# Reading a Nanobody Interface with TonB

A binder that buries an oily surface must also deal with the charges around its edge. That is the problem posed by this site on TonB, an energy transducer from Pseudomonadota. A helical stretch offers mostly nonpolar side chains and a glutamate, while neighbouring loops bring arginines and an aspartate.

The target sequence: MATVARKEGEGASSHSRSEPRTAAQAARPVPEGARPLFFAHIRYPWQARRMGWQGRVEVGFDVLARRLNHVRLLASSGHHVLDDAALDGVKAVDRVDLADGSYVLPVRFVLQ

The starting nanobody: EVQLVESGGGLVQAGGSLRLSCVASGIISSNNVMAWYRQPPGNERDWVATIYRDRTWYADSVKGRFTVSRDNAKNTLYLQMNSLEPEDTATYYCWDYNRDIWGQGTLVTVSS

Structure prediction before any mutation:
Amino acid sequence: MATVARKEGEGASSHSRSEPRTAAQAARPVPEGARPLFFAHIRYPWQARRMGWQGRVEVGFDVLARRLNHVRLLASSGHHVLDDAALDGVKAVDRVDLADGSYVLPVRFVLQ
Amino acid sequence: EVQLVESGGGLVQAGGSLRLSCVASGIISSNNVMAWYRQPPGNERDWVATIYRDRTWYADSVKGRFTVSRDNAKNTLYLQMNSLEPEDTATYYCWDYNRDIWGQGTLVTVSS
Repeated sequence: MATVARKEGEGASSHSRSEPRTAAQAARPVPEGARPLFFAHIRYPWQARRMGWQGRVEVGFDVLARRLNHVRLLASSGHHVLDDAALDGVKAVDRVDLADGSYVLPVRFVLQ
Repeated sequence: EVQLVESGGGLVQAGGSLRLSCVASGIISSNNVMAWYRQPPGNERDWVATIYRDRTWYADSVKGRFTVSRDNAKNTLYLQMNSLEPEDTATYYCWDYNRDIWGQGTLVTVSS
């Protein structure tokens, strides 16, 4: 009897199949269980809270031997304060239990 | 050296409830990222829930049924498990990301 095991996320969503930039596969979403580690290091900036700014940031990074590399902005929220908060939080994660490859982490800043 | 010890596992009928505890031999501050994982028999370890300060995250398979909490005065992490089903059968492990230490696990068996 096999109990349901939670799988890692599947490959990239609306990906560009013709451009292998990294390892053998397109960028993939960060798996469900790994996301809280990143979110724990991402803080909603006080200035953005005060101004009522919300938005969605997409952060990309590579994993090699459980370490992050090449943390980069893939999509801006339209507010550099939010973009920087997401980037800085991801960069603060020093160790991950993820397979080597390229990943995308969507970060939503929502008030309430 | 800090150690984590899980307890509260056992045999329970489907639909029942259990509360797991994870006691640390040292201080667990609210700044520690703490998590519960489970390993069903013959399967890979699956993420269950994560807590950091006042923020919690849950795997989709347990949302609404499981609640993670902590009592910092007792250096204890809890997992309240309600509406248990046979697929919840697993050895449950407590994890302190910051120290990268695991408990020994506590077995939960849910009978139909």

Every structure and every verdict on binding here is a computed prediction, with no measurement behind it. Residues are numbered sequentially along each chain, without an antibody numbering scheme, and the CDRs are the nanobody's variable loops. Each mutant is built on and compared with the baseline, the best design so far. Its substitutions are kept only if it outperforms that baseline.

## 1. W57M

Binder W57, in CDR2, lies across target P36, F39 and A40. If it becomes methionine, the complex is predicted to form far less readily. No reliable binding geometry emerges. Methionine is also nonpolar, but its flexible chain probably cannot replace a broad, rigid ring.

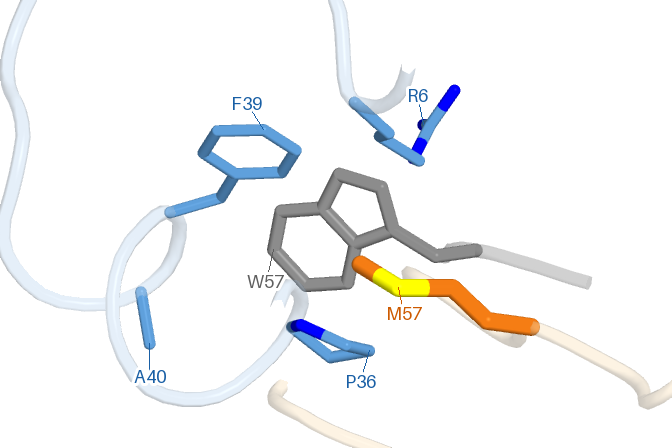
W57M near target P36, F39 and A40, with the old side chain gray, the new one orange and target residues blue. The close-ups each come from a single predicted structure, whose polar contacts are dashed; the text counts only contacts that most of the models share.

## 2. Y97P

In CDR3, binder Y97 rests against target L37 and R95 and forms hydrogen bonds with R95, including through its own backbone. With proline here, predicted affinity falls below the baseline.

P97 still meets L37 but leaves R95, and binder D60 loses its backbone hydrogen bond to target E32. Proline has neither a backbone NH nor a hydroxyl, which plausibly explains the loss at R95.

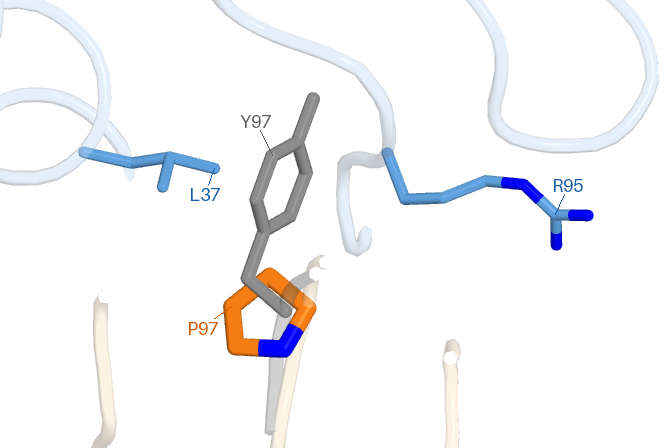
Y97P beside target L37 and R95, with the old binder laid onto the new pose.

## 3. T50Q+R55D

In CDR2, binder T50 touches target P36, while R55 hydrogen bonds to the backbone of target F39. In the model, the T50Q+R55D change seems to hurt badly. The binder finds no convincing placement. Glutamine may crowd P36, and aspartate cannot donate hydrogen bonds as arginine does, but we cannot separate these effects.

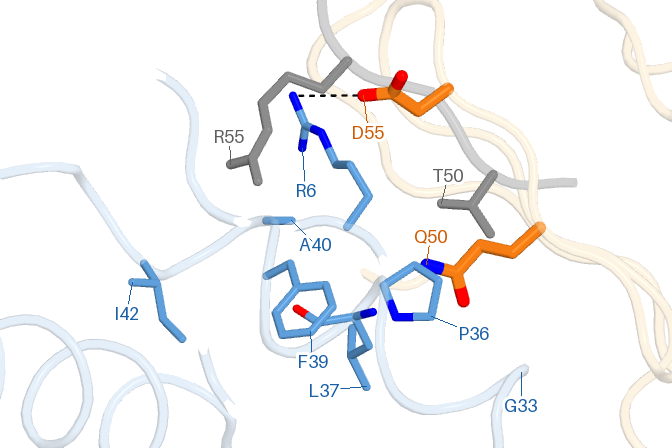
T50Q+R55D near target G33, P36, L37 and F39.

## 4. W57V

Valine now replaces the binder tryptophan that covers target P36, F39 and A40. The complex is expected to form much less readily, and its arrangement becomes uncertain. Taken with methionine, this suggests that being nonpolar is insufficient: position 57 appears to need tryptophan's size and flat face.

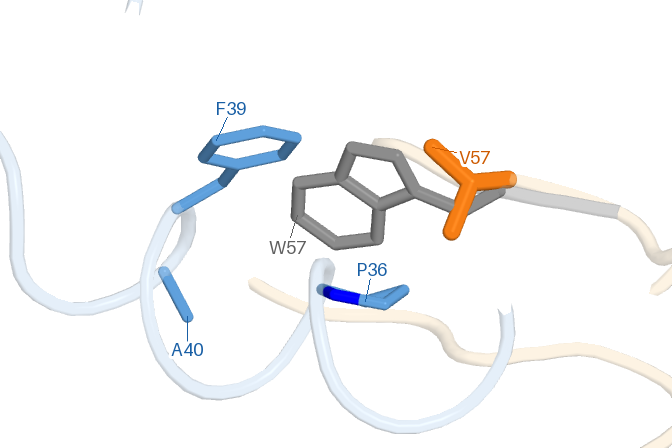
W57V near target P36, F39 and A40, with the mutant laid onto the baseline pose.

## 5. Y52E

Binder Y52, in CDR2, sits against target A40. Under Y52E, computed affinity is sharply diminished. The model offers no trustworthy complex to inspect. A likely reason is that an alanine methyl group gives a carboxylate nothing in return for the water it sheds.

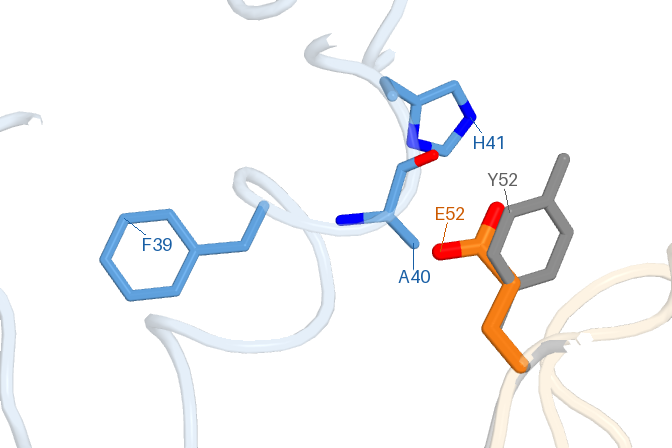
Y52E near target F39, A40 and H41, with the mutant laid onto the baseline pose.

## 6. Y52F

This substitution removes only the hydroxyl from the binder ring that meets target A40. The change seems to help predicted binding, and Y52F enters the baseline.

F52 makes the same contact, so the contacts alone do not explain the gain. Perhaps a hydroxyl with no target partner is costly beside a nonpolar surface.

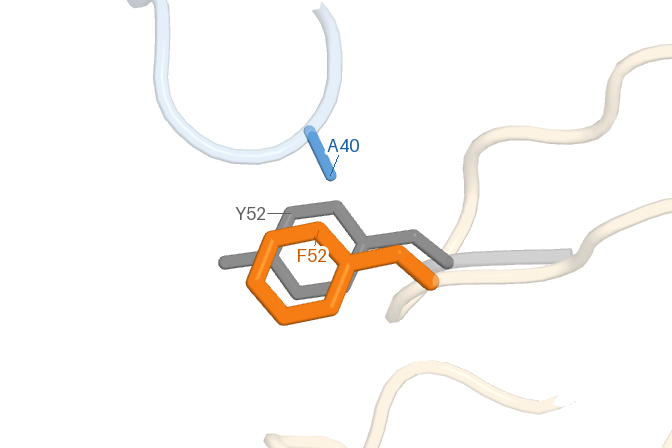
Y52F beside target A40.

## 7. T50Y+F52Y

Binder T50 contacts target P36, and F52 contacts A40. If both become tyrosine, the modelled complex forms far less readily, with no dependable geometry.

Notice that F52Y merely restores the starting residue, which supported a defined interface. Suspicion therefore falls mainly on T50Y, whose ring may be too large for the space beside P36.

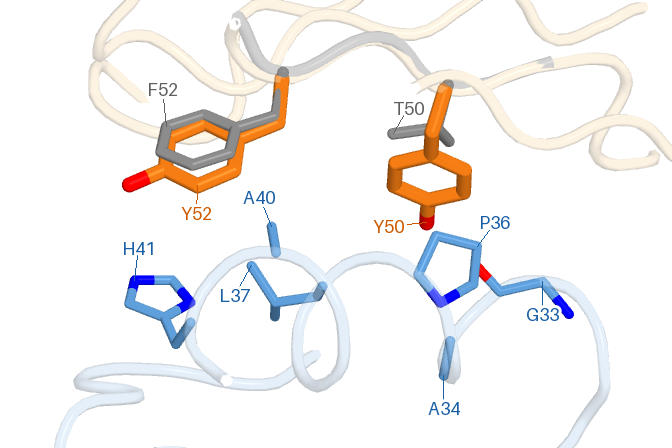
T50Y+F52Y near target P36, L37 and A40, with the mutant laid onto the baseline pose.

## 8. R53I+Y97D

Binder R53, in CDR2, lies near another positive residue, target R43, while Y97 engages target L37 and R95. Predicted affinity drops far below the baseline with R53I+Y97D.

No credible docking remains. Any relief from charge repulsion is evidently insufficient. Aspartate would suit L37 poorly, although either substitution could be responsible.

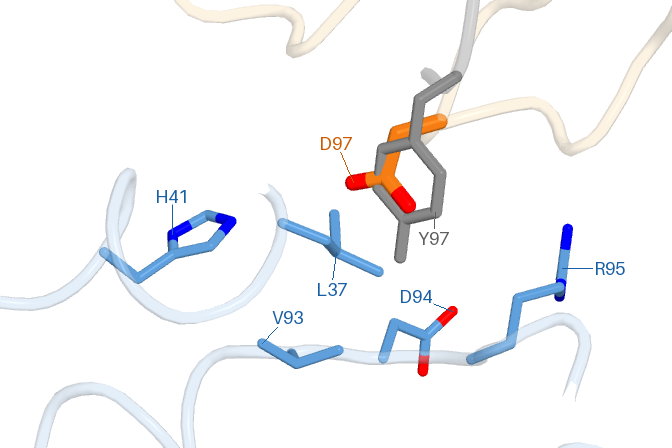
Y97D near target L37, D94 and R95.

## 9. R53L+Y97F

Leucine replaces the binder arginine near target R43, and phenylalanine replaces the tyrosine at target L37 and R95. The change appears to hurt predicted binding severely, leaving the binder's position unresolved. The ring survives at 97, so the missing hydroxyl may matter, but so may the loss of R53.

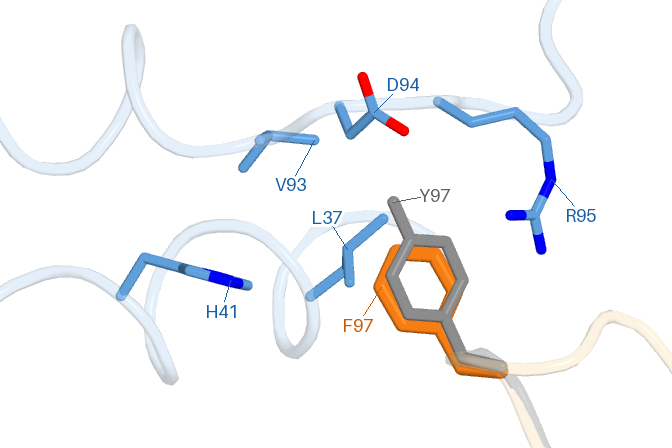
Y97F near target L37, D94 and R95, with the mutant laid onto the baseline pose.

## 10. T50E

Here binder T50, next to target P36, changes alone. With glutamate in its place, the complex is predicted to form much less readily, and no well-supported structure results. Glutamine, tyrosine and glutamate are all larger than threonine, so crowding is a plausible common cause. Burying a charge could add to the cost.

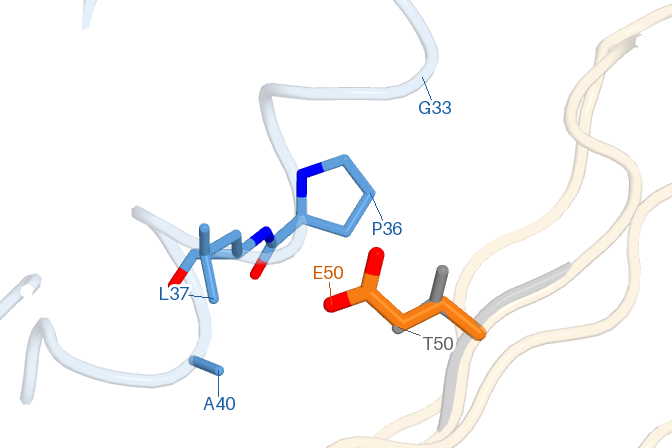
T50E near target G33, P36 and L37, with the mutant laid onto the baseline pose.

## 11. T50Y+Y97S

This mutant enlarges the binder residue touching target P36 and shrinks the one touching L37 and R95. Expected affinity is greatly diminished. The model cannot place the binder with assurance. Since T50Y is already suspect, we learn little about serine at 97 by itself.

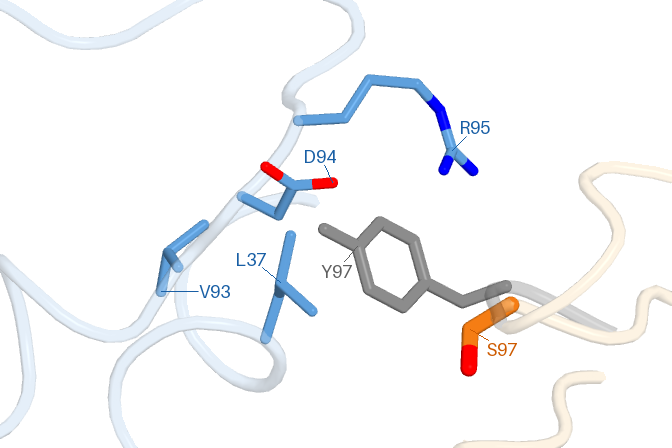
Y97S near target L37, D94 and R95, with the mutant laid onto the baseline pose.

## 12. A59L+Y97F

Binder A59, in CDR2, only grazes target E32, while Y97 holds target L37 and R95. By prediction, A59L+Y97F seems to do considerable harm, and no clear binding mode is found.

Y97F has now fared poorly with different partners. That strengthens the case for the hydroxyl without proving it, since leucine beside a glutamate may also be unfavorable.

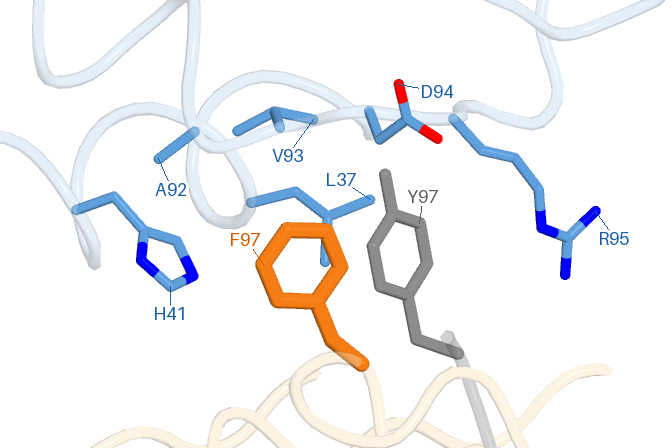
Y97F near target L37, V93, D94 and R95.

## 13. N98L

Binder N98, in CDR3, makes only slight contact with target R95. If it becomes leucine, the complex is predicted to form more readily, so N98L joins Y52F in the baseline.

The binder settles into a different position, yet L98 remains just as marginal to R95. No new contact at 98 explains the gain, which may come indirectly from the shape of the loop.

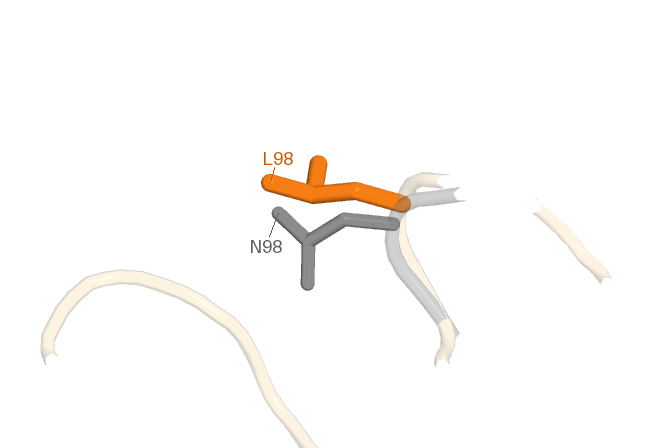
N98L, with the old binder laid onto the new pose and no target residue close enough to draw.

## 14. A59K+Y97T

Lysine replaces the binder alanine at the fringe of target E32, and threonine replaces the tyrosine against L37 and R95. Computed affinity is diminished relative to the baseline.

The binder moves, and K59 only brushes E32. T97 keeps L37 but loses R95. Binder W95 gains contact with target D97, but backbone hydrogen bonds disappear between binder R55 and target I42, and between binder D60 and target E32. Those losses probably outweigh the gain, though neither substitution is isolated.

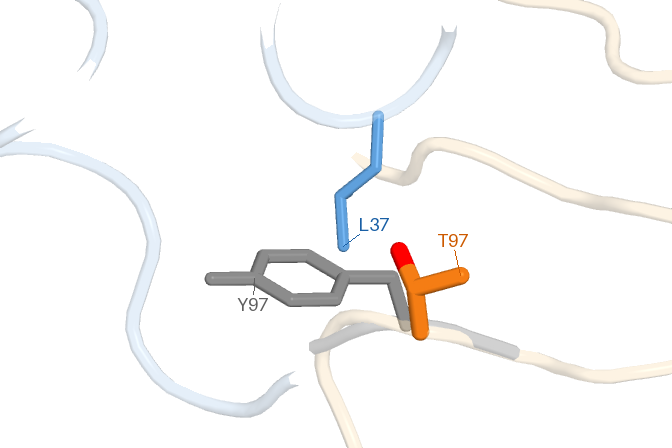
Y97T beside target L37, with the old binder laid onto the new pose.

## 15. R53P

Binder R53, close to the positive charge of target R43, now changes alone. The switch to proline seems to hurt greatly in the model, which yields no reliable complex.

Proline may distort CDR2. However, the mutants carrying isoleucine or leucine here also fare poorly, so arginine may have a role that its contacts do not reveal.

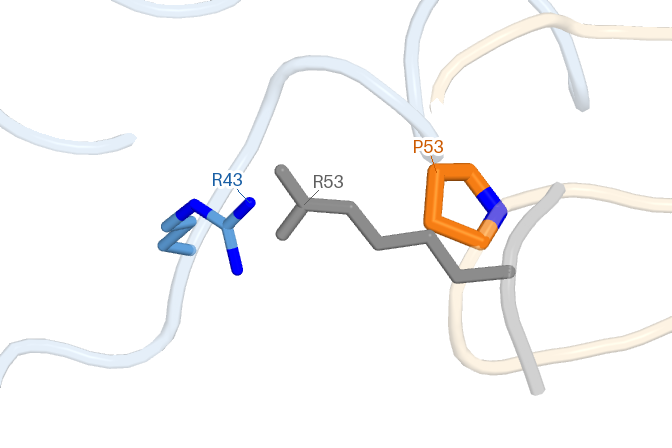
R53P near target R43, with the mutant laid onto the baseline pose.

## 16. D100E+I101Y

In the current baseline, CDR3 residue D100 forms salt bridges with target R66 and R95 and also leans against R95. Binder I101 has no consistent target partner. With D100E+I101Y, the complex is expected to form far less readily.

The binder repositions. E100 touches and pairs with R66 but loses R95, and Y101 finds no lasting contact. Binder Y37 and Y97 gain hydrogen bonds to the backbone of target G33, while those from Y97 to R95 and from binder D60 to target E32 vanish. Releasing R95 may be the main cost, but either substitution could cause it.

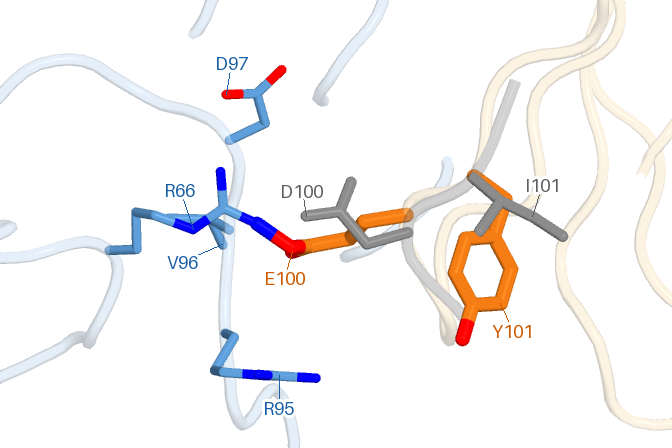
D100E+I101Y near target R66, R95, V96 and D97, with the old binder laid onto the new pose.

## 17. F52L

Leucine replaces the binder ring resting on target A40. Predicted affinity falls well below the baseline.

L52 still reaches A40, but the binder's placement changes, and its Y97 gains a hydrogen bond to the backbone of target D94. The contacts do not explain so large a drop. Comparing F, Y, L and E suggests that a flat, nonpolar ring fits best.

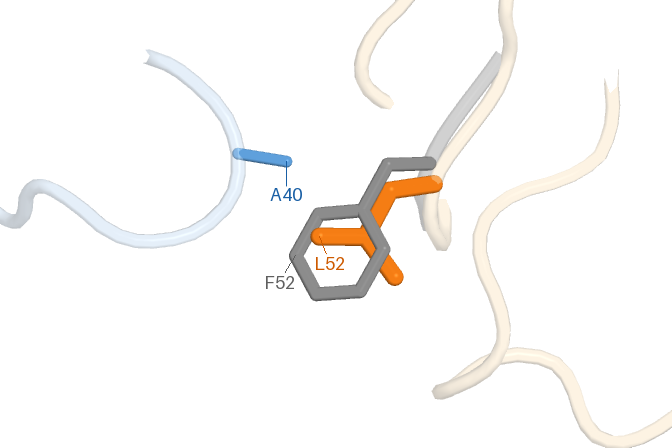
F52L beside target A40.

## 18. A59K+D100M

Binder A59 sits at the edge of target E32, and D100 pairs with target R66 and R95. The A59K+D100M change seems to help predicted binding, and both substitutions are kept.

In the rearranged complex, K59 forms a salt bridge with E32. M100 gives up the ionic pairs and lies along target R66, R95, V96 and D97. Binder W95 meets target D97, and binder Y97 gains a hydrogen bond to the backbone of target G33 while losing its bonding to R95. Binder D60 loses both its backbone hydrogen bond to E32 and its close approach to that negative charge.

Better charge matching at E32 and broader packing by methionine plausibly both contribute, but neither substitution is tested alone. Remember that an arginine offers a hydrocarbon stem as well as a charge.

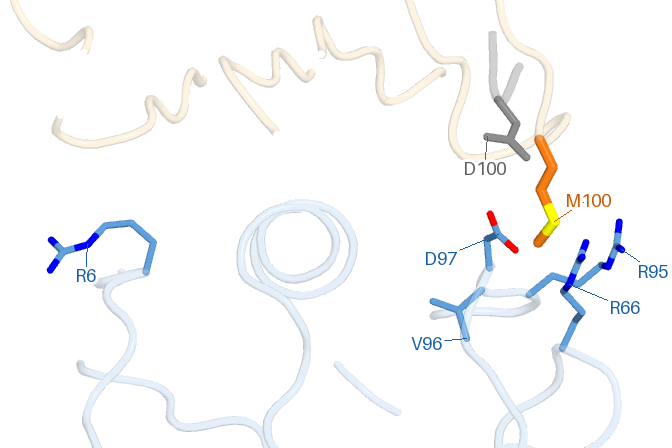
D100M near target R66, R95, V96 and D97.

## What the target asks of a binder

The best design carries Y52F+A59K+N98L+D100M. It is predicted to bind far better than the starting nanobody, and its interface is modelled with confidence.

Its sequence: EVQLVESGGGLVQAGGSLRLSCVASGIISSNNVMAWYRQPPGNERDWVATIFRDRTWYKDSVKGRFTVSRDNAKNTLYLQMNSLEPEDTATYYCWDYLRMIWGQGTLVTVSS

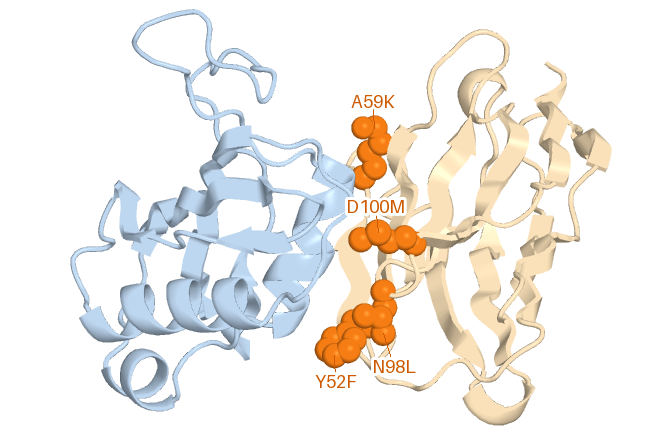
The whole final complex, with the target pale blue, the binder pale orange and side chains that differ from the start as orange spheres.

On the target's helical face, the predictions favor closely fitted packing: binder W57 across P36, F39 and A40, phenylalanine at 52 against A40, and a compact threonine at 50 beside P36. Binder W47 covers target E32, G33 and P36, and binder V33 meets target L37, though neither is varied here.

Polar contacts tie this patch down. Binder R55 bonds to the backbone of target F39, and binder Y37 and Y97 to that of target G33. Y97 also rests on L37, and no mutant replacing it is predicted to improve. At the edges, the predictions favor lysine at 59 facing target E32 together with methionine at 100 along the target's R66 and R95 to D97, with binder W95 alongside. Leucine at 98 is favored for reasons that remain unclear.

The predictions argue against smaller side chains at 57, larger ones at 50, glutamate or leucine at 52, and proline at 53 or 97. They also caution against removing R53 simply because it lies near another positive charge.